# Minibinder variants against Treponema bis(5'-nucleosyl)-tetraphosphatase (symmetrical)

Target sequence: MEENKYTELVENIRSYTKKSVKQKRFEHSVRVAVLAREMCGMYGVSPEKGYIAGLAHDMCKDMDDSSLMALASKDGQPVSDVEKEKPSLLHGRAASVMLSEDFGISDKDIIQAVARHTLGGSSLCPLAKIIYSADKIEPGRPQSTDEYRSALLEKSLNALTLSVLEENIRYLEENNKTVAPVSLRFRESLKRDMAREAQIALNMDGGN

Starting binder sequence: MSENLPLISYSKFKDKDKPVIKLIVENSSGSIYAVEIRKNDSGKYTLQIDPEGKPPKVYETSAEDLLKALEELVQ

All structures and all effects on binding described here are computed predictions, not laboratory measurements.

1. The first mutation modeled is F13K, and it appears to impair binding severely. In the starting design, F13 on the binder's first strand rests against target D146. With lysine there, the binder cannot be placed reliably on the target. A positive charge beside an aspartate looks attractive, but in this design it apparently cannot replace the packing of the ring.

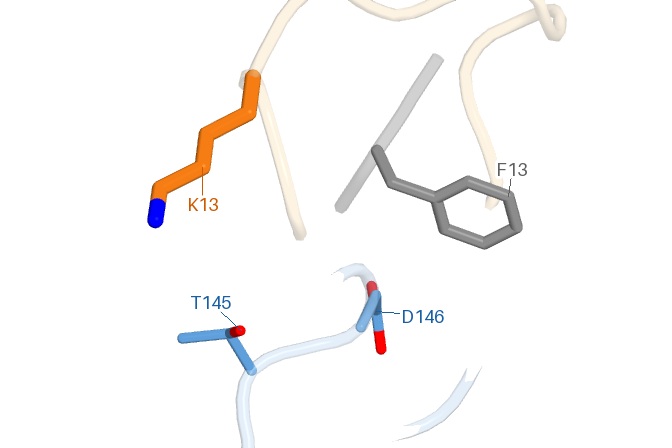
F13K laid onto the earlier pose near target T145 and D146, with the old side chain in gray, the new one in orange and target residues in blue. Only one of the repeated predictions is pictured each time, with dashes for its possible hydrogen bonds; the text follows the consensus of the predictions, so the two can differ.

2. The F13Y candidate is predicted to bind about as strongly as the starting design. Tyrosine lies against target D146 just as phenylalanine does, which suggests that the ring preserves the contact and the hydroxyl adds little. The starting design remains the best design so far.

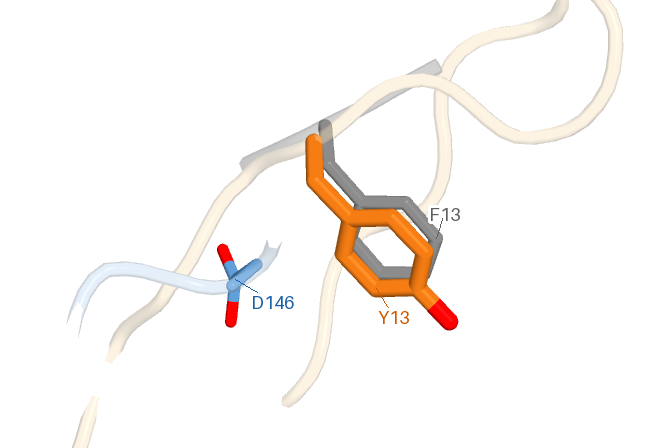
F13Y beside target D146.

3. The computed outcome of I24Q/A34L is a greatly destabilized complex. Binder I24, on the second strand, sits against target R31 and V34, while A34, on the third, only grazes target V34 and R37. The candidate has no dependable docked position. A polar glutamine may spoil the nonpolar contact, or leucine may crowd the target helix, but the two effects cannot be separated. Neither mutation is kept.

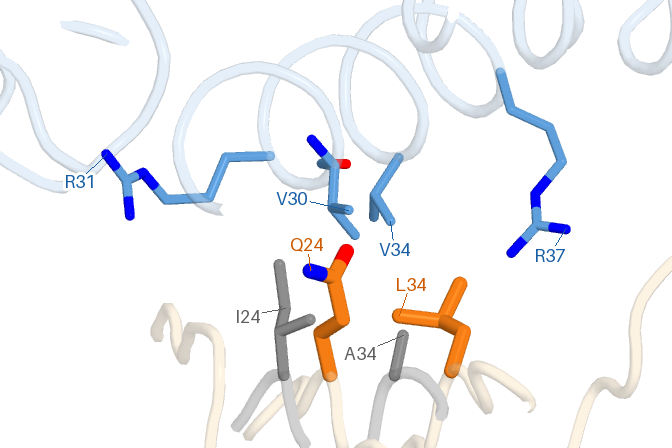
I24Q/A34L with target V30, R31, V34 and R37.

4. After I24A/K54N, the binder is expected to bind far more loosely. No reliable complex emerges, and the pair is dropped. Alanine removes most of the side chain that meets target R31 and V34, whereas binder loop residue K54 only brushes target E3 and T7 to begin with. Lost packing at position 24 is the likelier cause, although I24 is never mutated alone.

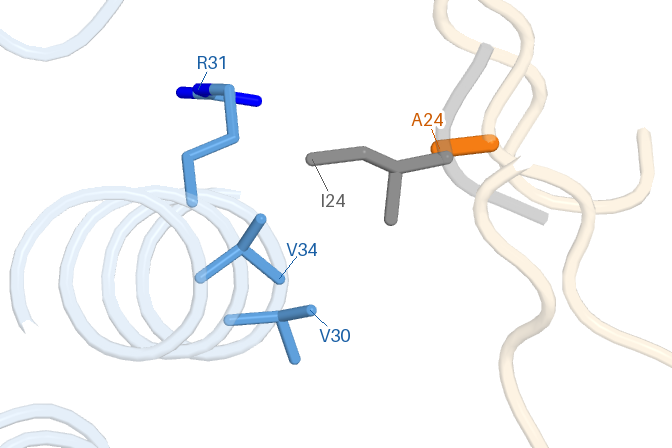
I24A laid onto the earlier pose, with target V30, R31 and V34.

5. Modeled next is E52R/K54A, which appears to weaken binding sharply. Binder loop residue E52 nestles among target V10, R14 and Y51 and forms a salt bridge with R14. Arginine would put like charges together there, which could explain why the candidate finds no convincing placement. The loss of K54's light touch on target E3 and T7 may also contribute. The starting design stays in place.

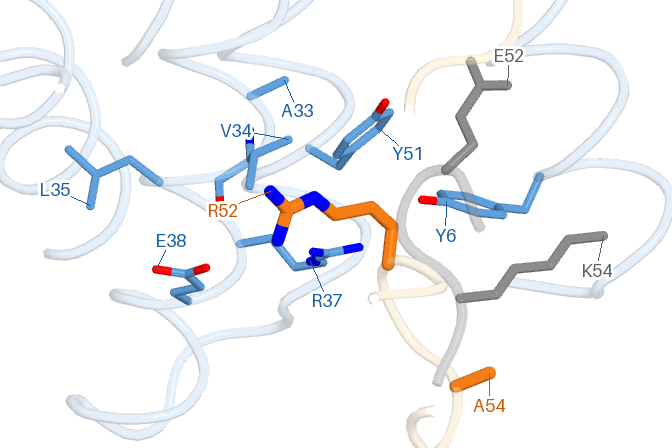
E52R/K54A laid onto the earlier pose, with target Y6, A33, V34, L35, R37, E38 and Y51.

6. In the prediction, the D50Q candidate binds much more strongly than the best design so far. On the binder's third strand, D50 forms a salt bridge with target R37, and glutamine gives this up to pack against the same arginine. The longer, neutral side chain may fit better and cost less to remove from water, so a salt bridge is not always the best use of a position. D50Q is carried forward.

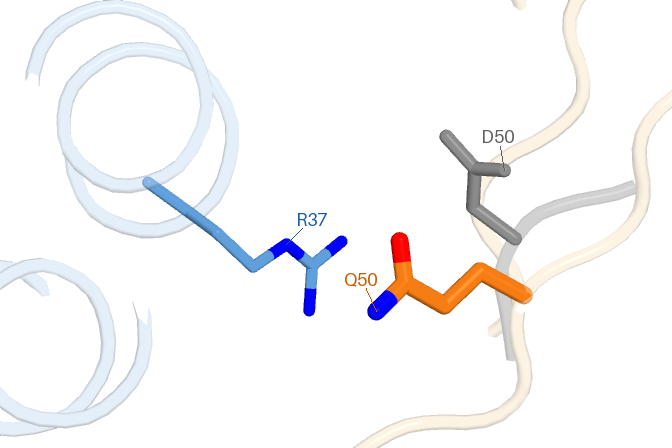
D50Q beside target R37.

7. The predicted outcome of P6K is a more stable complex. Binder P6, on the first strand, has no lasting contact with the target, while lysine reaches target E27 to form a salt bridge. Binder I8 loses its packing against target V30, evidently at a tolerable cost. The gain may come from the charge pair, from relieving the strand of a proline, or from both. P6K joins D50Q.

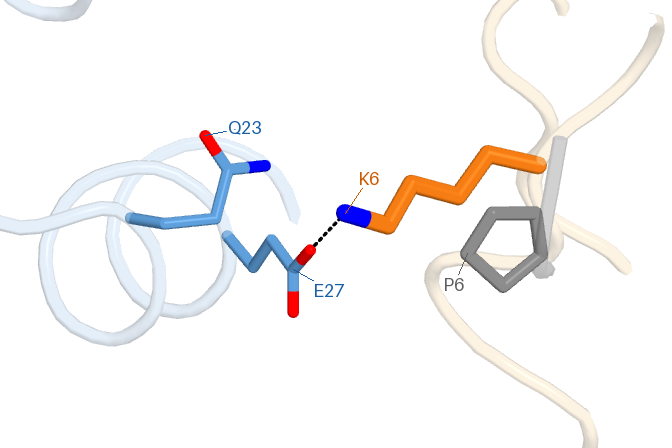
P6K with target Q23 and E27.

8. After E52H, the binder is predicted to hold the target far more loosely. Histidine keeps the packing against target V10, R14 and Y51 and the hydrogen bond to Y51, and it also reaches L55. However, the salt bridge to R14 disappears, and binder I32 loses contact with that arginine, while binder K54 settles against target T7. Added packing seems a poor substitute for a negative charge here, and E52 stays.

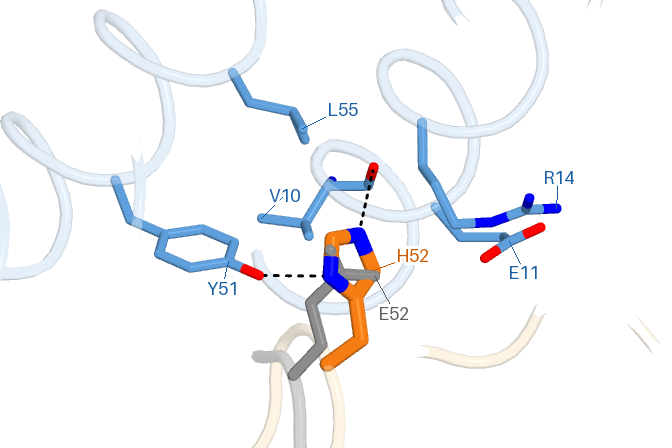
E52H among target V10, E11, R14, Y51 and L55.

9. The pair modeled here is F13K/S31E, and it appears to enhance binding. In the best design so far, binder F13 lies against target S150 and L153; lysine instead packs against target E38 and forms a salt bridge with it. On the third strand, binder S31 skims target R14, and its replacement has no steady partner. The new bridge is a plausible cause, but neither mutation is isolated in this background. Since F13K alone fares badly in candidate 1, its value probably depends on S31E or the mutations already adopted. Both changes are kept.

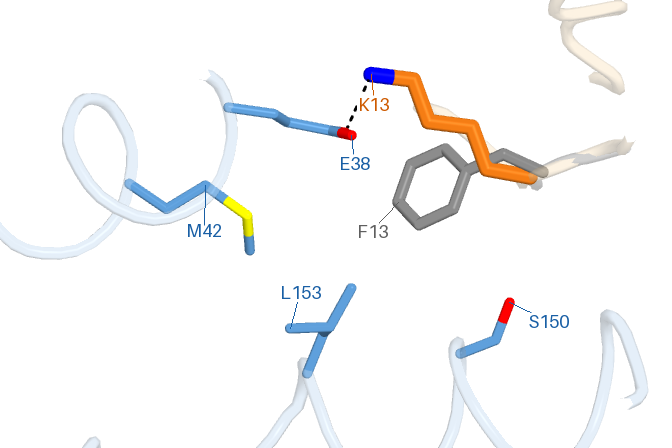
F13K with target E38, M42, S150 and L153.

10. The S11N/K14E candidate is computed to bind much less strongly than the best design so far. Both positions are on the first strand. Binder S11 fits against P139 in a target loop, whereas asparagine only grazes P139 and R149. Position 14 trades a faint contact with target S150 for one with D146, and packing against D146 passes from binder K12 to K13. A poorer fit at P139 or an acid near D146 could be responsible. The pair is discarded.

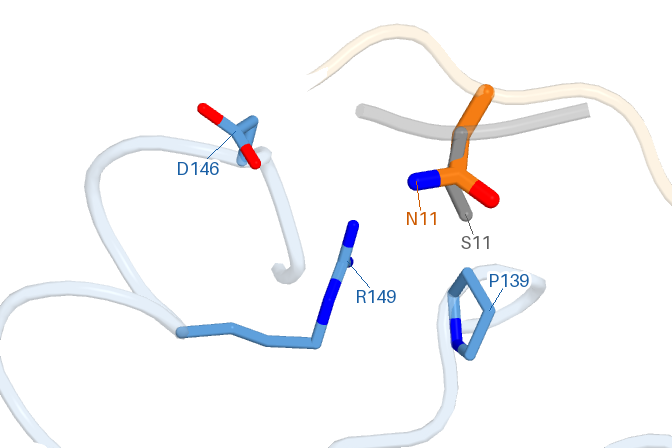
S11N with target P139, D146 and R149.

11. The modeled outcome of Q50G is a far less stable complex. Binder Q50 now both packs against target R37 and hydrogen bonds to it, and glycine does neither. Elsewhere, binder S11, I24 and I32 lose their packing against target P139, R31 and R14, respectively. Binder E26 gains contacts with target Q23 and F26 but approaches the like-charged E27. These scattered changes suggest that removing the side chain, or loosening the strand with glycine, shifts the whole binder. Q50 is retained.

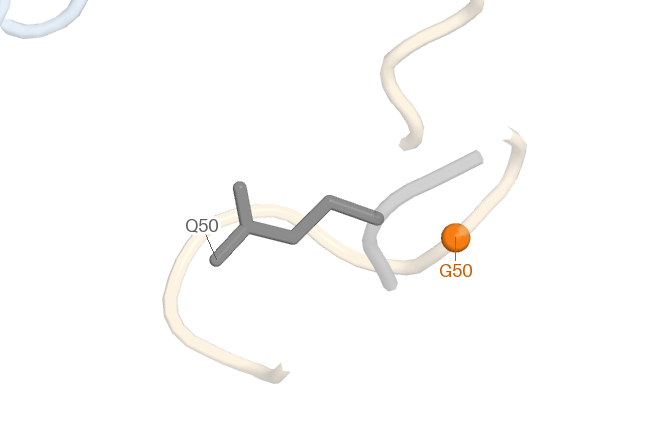
Q50G, with the old binder laid onto the new pose and no target residue near enough to draw.

12. After K6D/A34L, predicted binding is much looser. Aspartate at binder position 6 loses the salt bridge to target E27, while leucine packs against target V34, which alanine only brushes. Binder I8 gains packing against target R31, but binder S11 and K12 lose theirs against P139 and D146. Binder E26 again hydrogen bonds to target Q23 and nears E27. Either the charge reversal or the added bulk could displace the binder, and neither is kept.

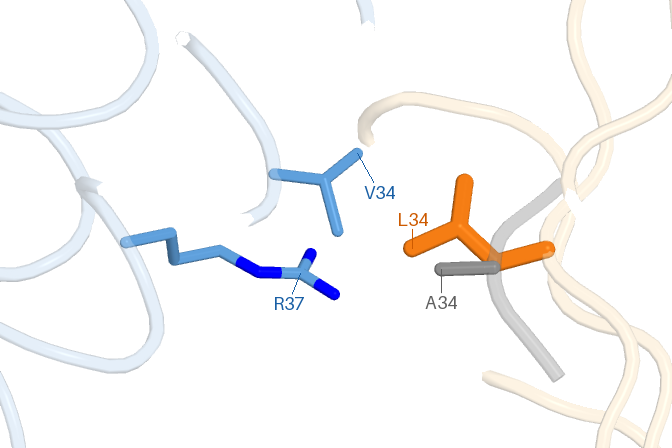
A34L with target V34 and R37.

13. When S11E/E52P is modeled, it appears to impair binding greatly. The original residues supply the packing against target P139 and the contacts with V10, R14 and Y51, and without them the binder has no trustworthy placement. Proline removes the charge that pairs with R14 and constrains the loop, consistent with the other losses at position 52, although S11E may share the blame. The best design so far is unchanged.

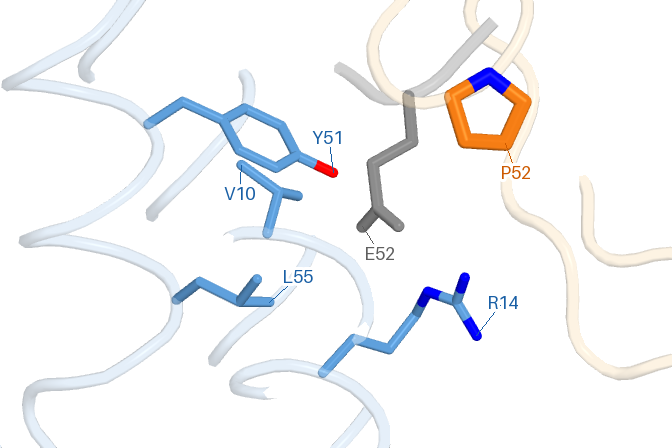
E52P laid onto the earlier pose, with target V10, R14, Y51 and L55.

14. The K12E candidate is predicted to bind more strongly than the best design so far. This first-strand position keeps its backbone hydrogen bond to target D146, but lysine's packing gives way to a glutamate close to that aspartate, which would ordinarily be unfavorable. Binder A34 gains packing against target V34, so a small adjustment of the pose may help, but the contacts do not clearly explain the gain. K12E is carried forward.

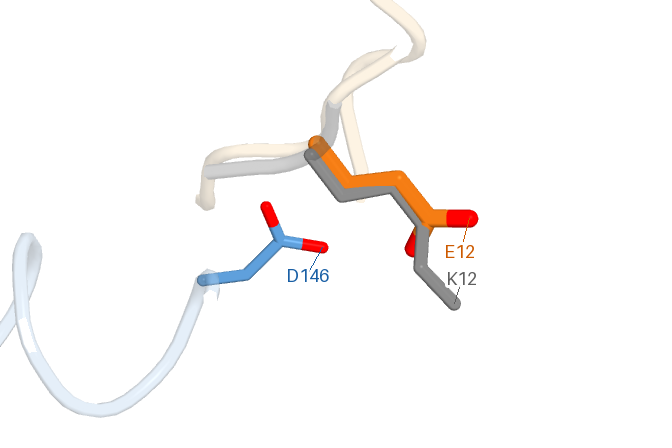
K12E beside target D146.

15. The computed outcome of K54E is a strongly destabilized complex. Binder K54 only lightly touches target E3 and T7, and glutamate makes no lasting contact. Binder Q50 loses its hydrogen bond to target R37, while binder I32 gains packing against target V30. Repulsion from E3 may move the loop and disturb nearby Q50, though this is a tentative explanation for so large an effect. The mutation is dropped.

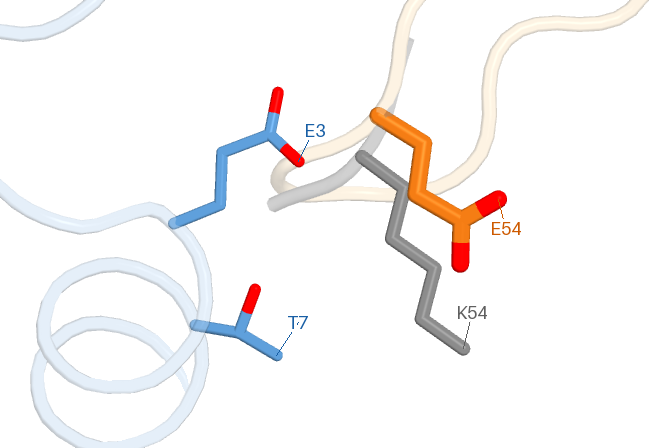
K54E with target E3 and T7.

The best design overall is candidate 14, which carries P6K/K12E/F13K/S31E/D50Q and is predicted to bind far better than the starting design.

Final binder sequence: MSENLKLISYSEKKDKDKPVIKLIVENSSGEIYAVEIRKNDSGKYTLQIQPEGKPPKVYETSAEDLLKALEELVQ

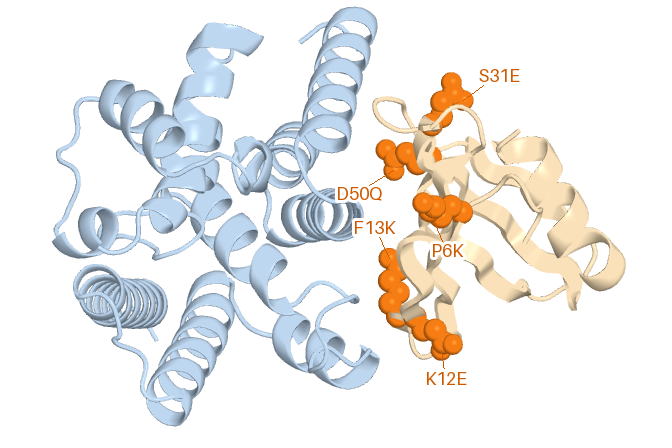
The whole final complex, with the target in pale blue, the binder in pale orange and the side chains that differ from the start as orange spheres.

The predictions favor a binder that lays its strands across the target's helices, combining compact nonpolar contacts with well-placed polar ones. The clearest preferences, each supported by single mutations, are glutamine at binder position 50, against target R37, and glutamate at 52, paired with target R14 and hydrogen bonded to Y51. Isoleucine at 24 and alanine at 34 appear to suit the surface around target V34, and a small serine at 11 suits P139, although that evidence comes from paired mutations. Binder I8 and S9 meet target R31, binder E26 pairs with K18, and binder G30 and I32 meet R14, but alternatives at these positions are untested.

Around this core, the predictions favor glutamate at binder position 12, for unclear reasons, and lysine at 6, although its bridge to target E27 is not among the final complex's steady contacts. Lysine at 13 joins binder K22 in pairing with target E38, but it is favored only in the company of other mutations. The predictions argue against removing the acid at 52, placing glycine or aspartate at 50, or putting glutamate at 54 near target E3. More tentatively, they disfavor a small or polar residue at 24, leucine at 34, aspartate at 6 and larger side chains at 11.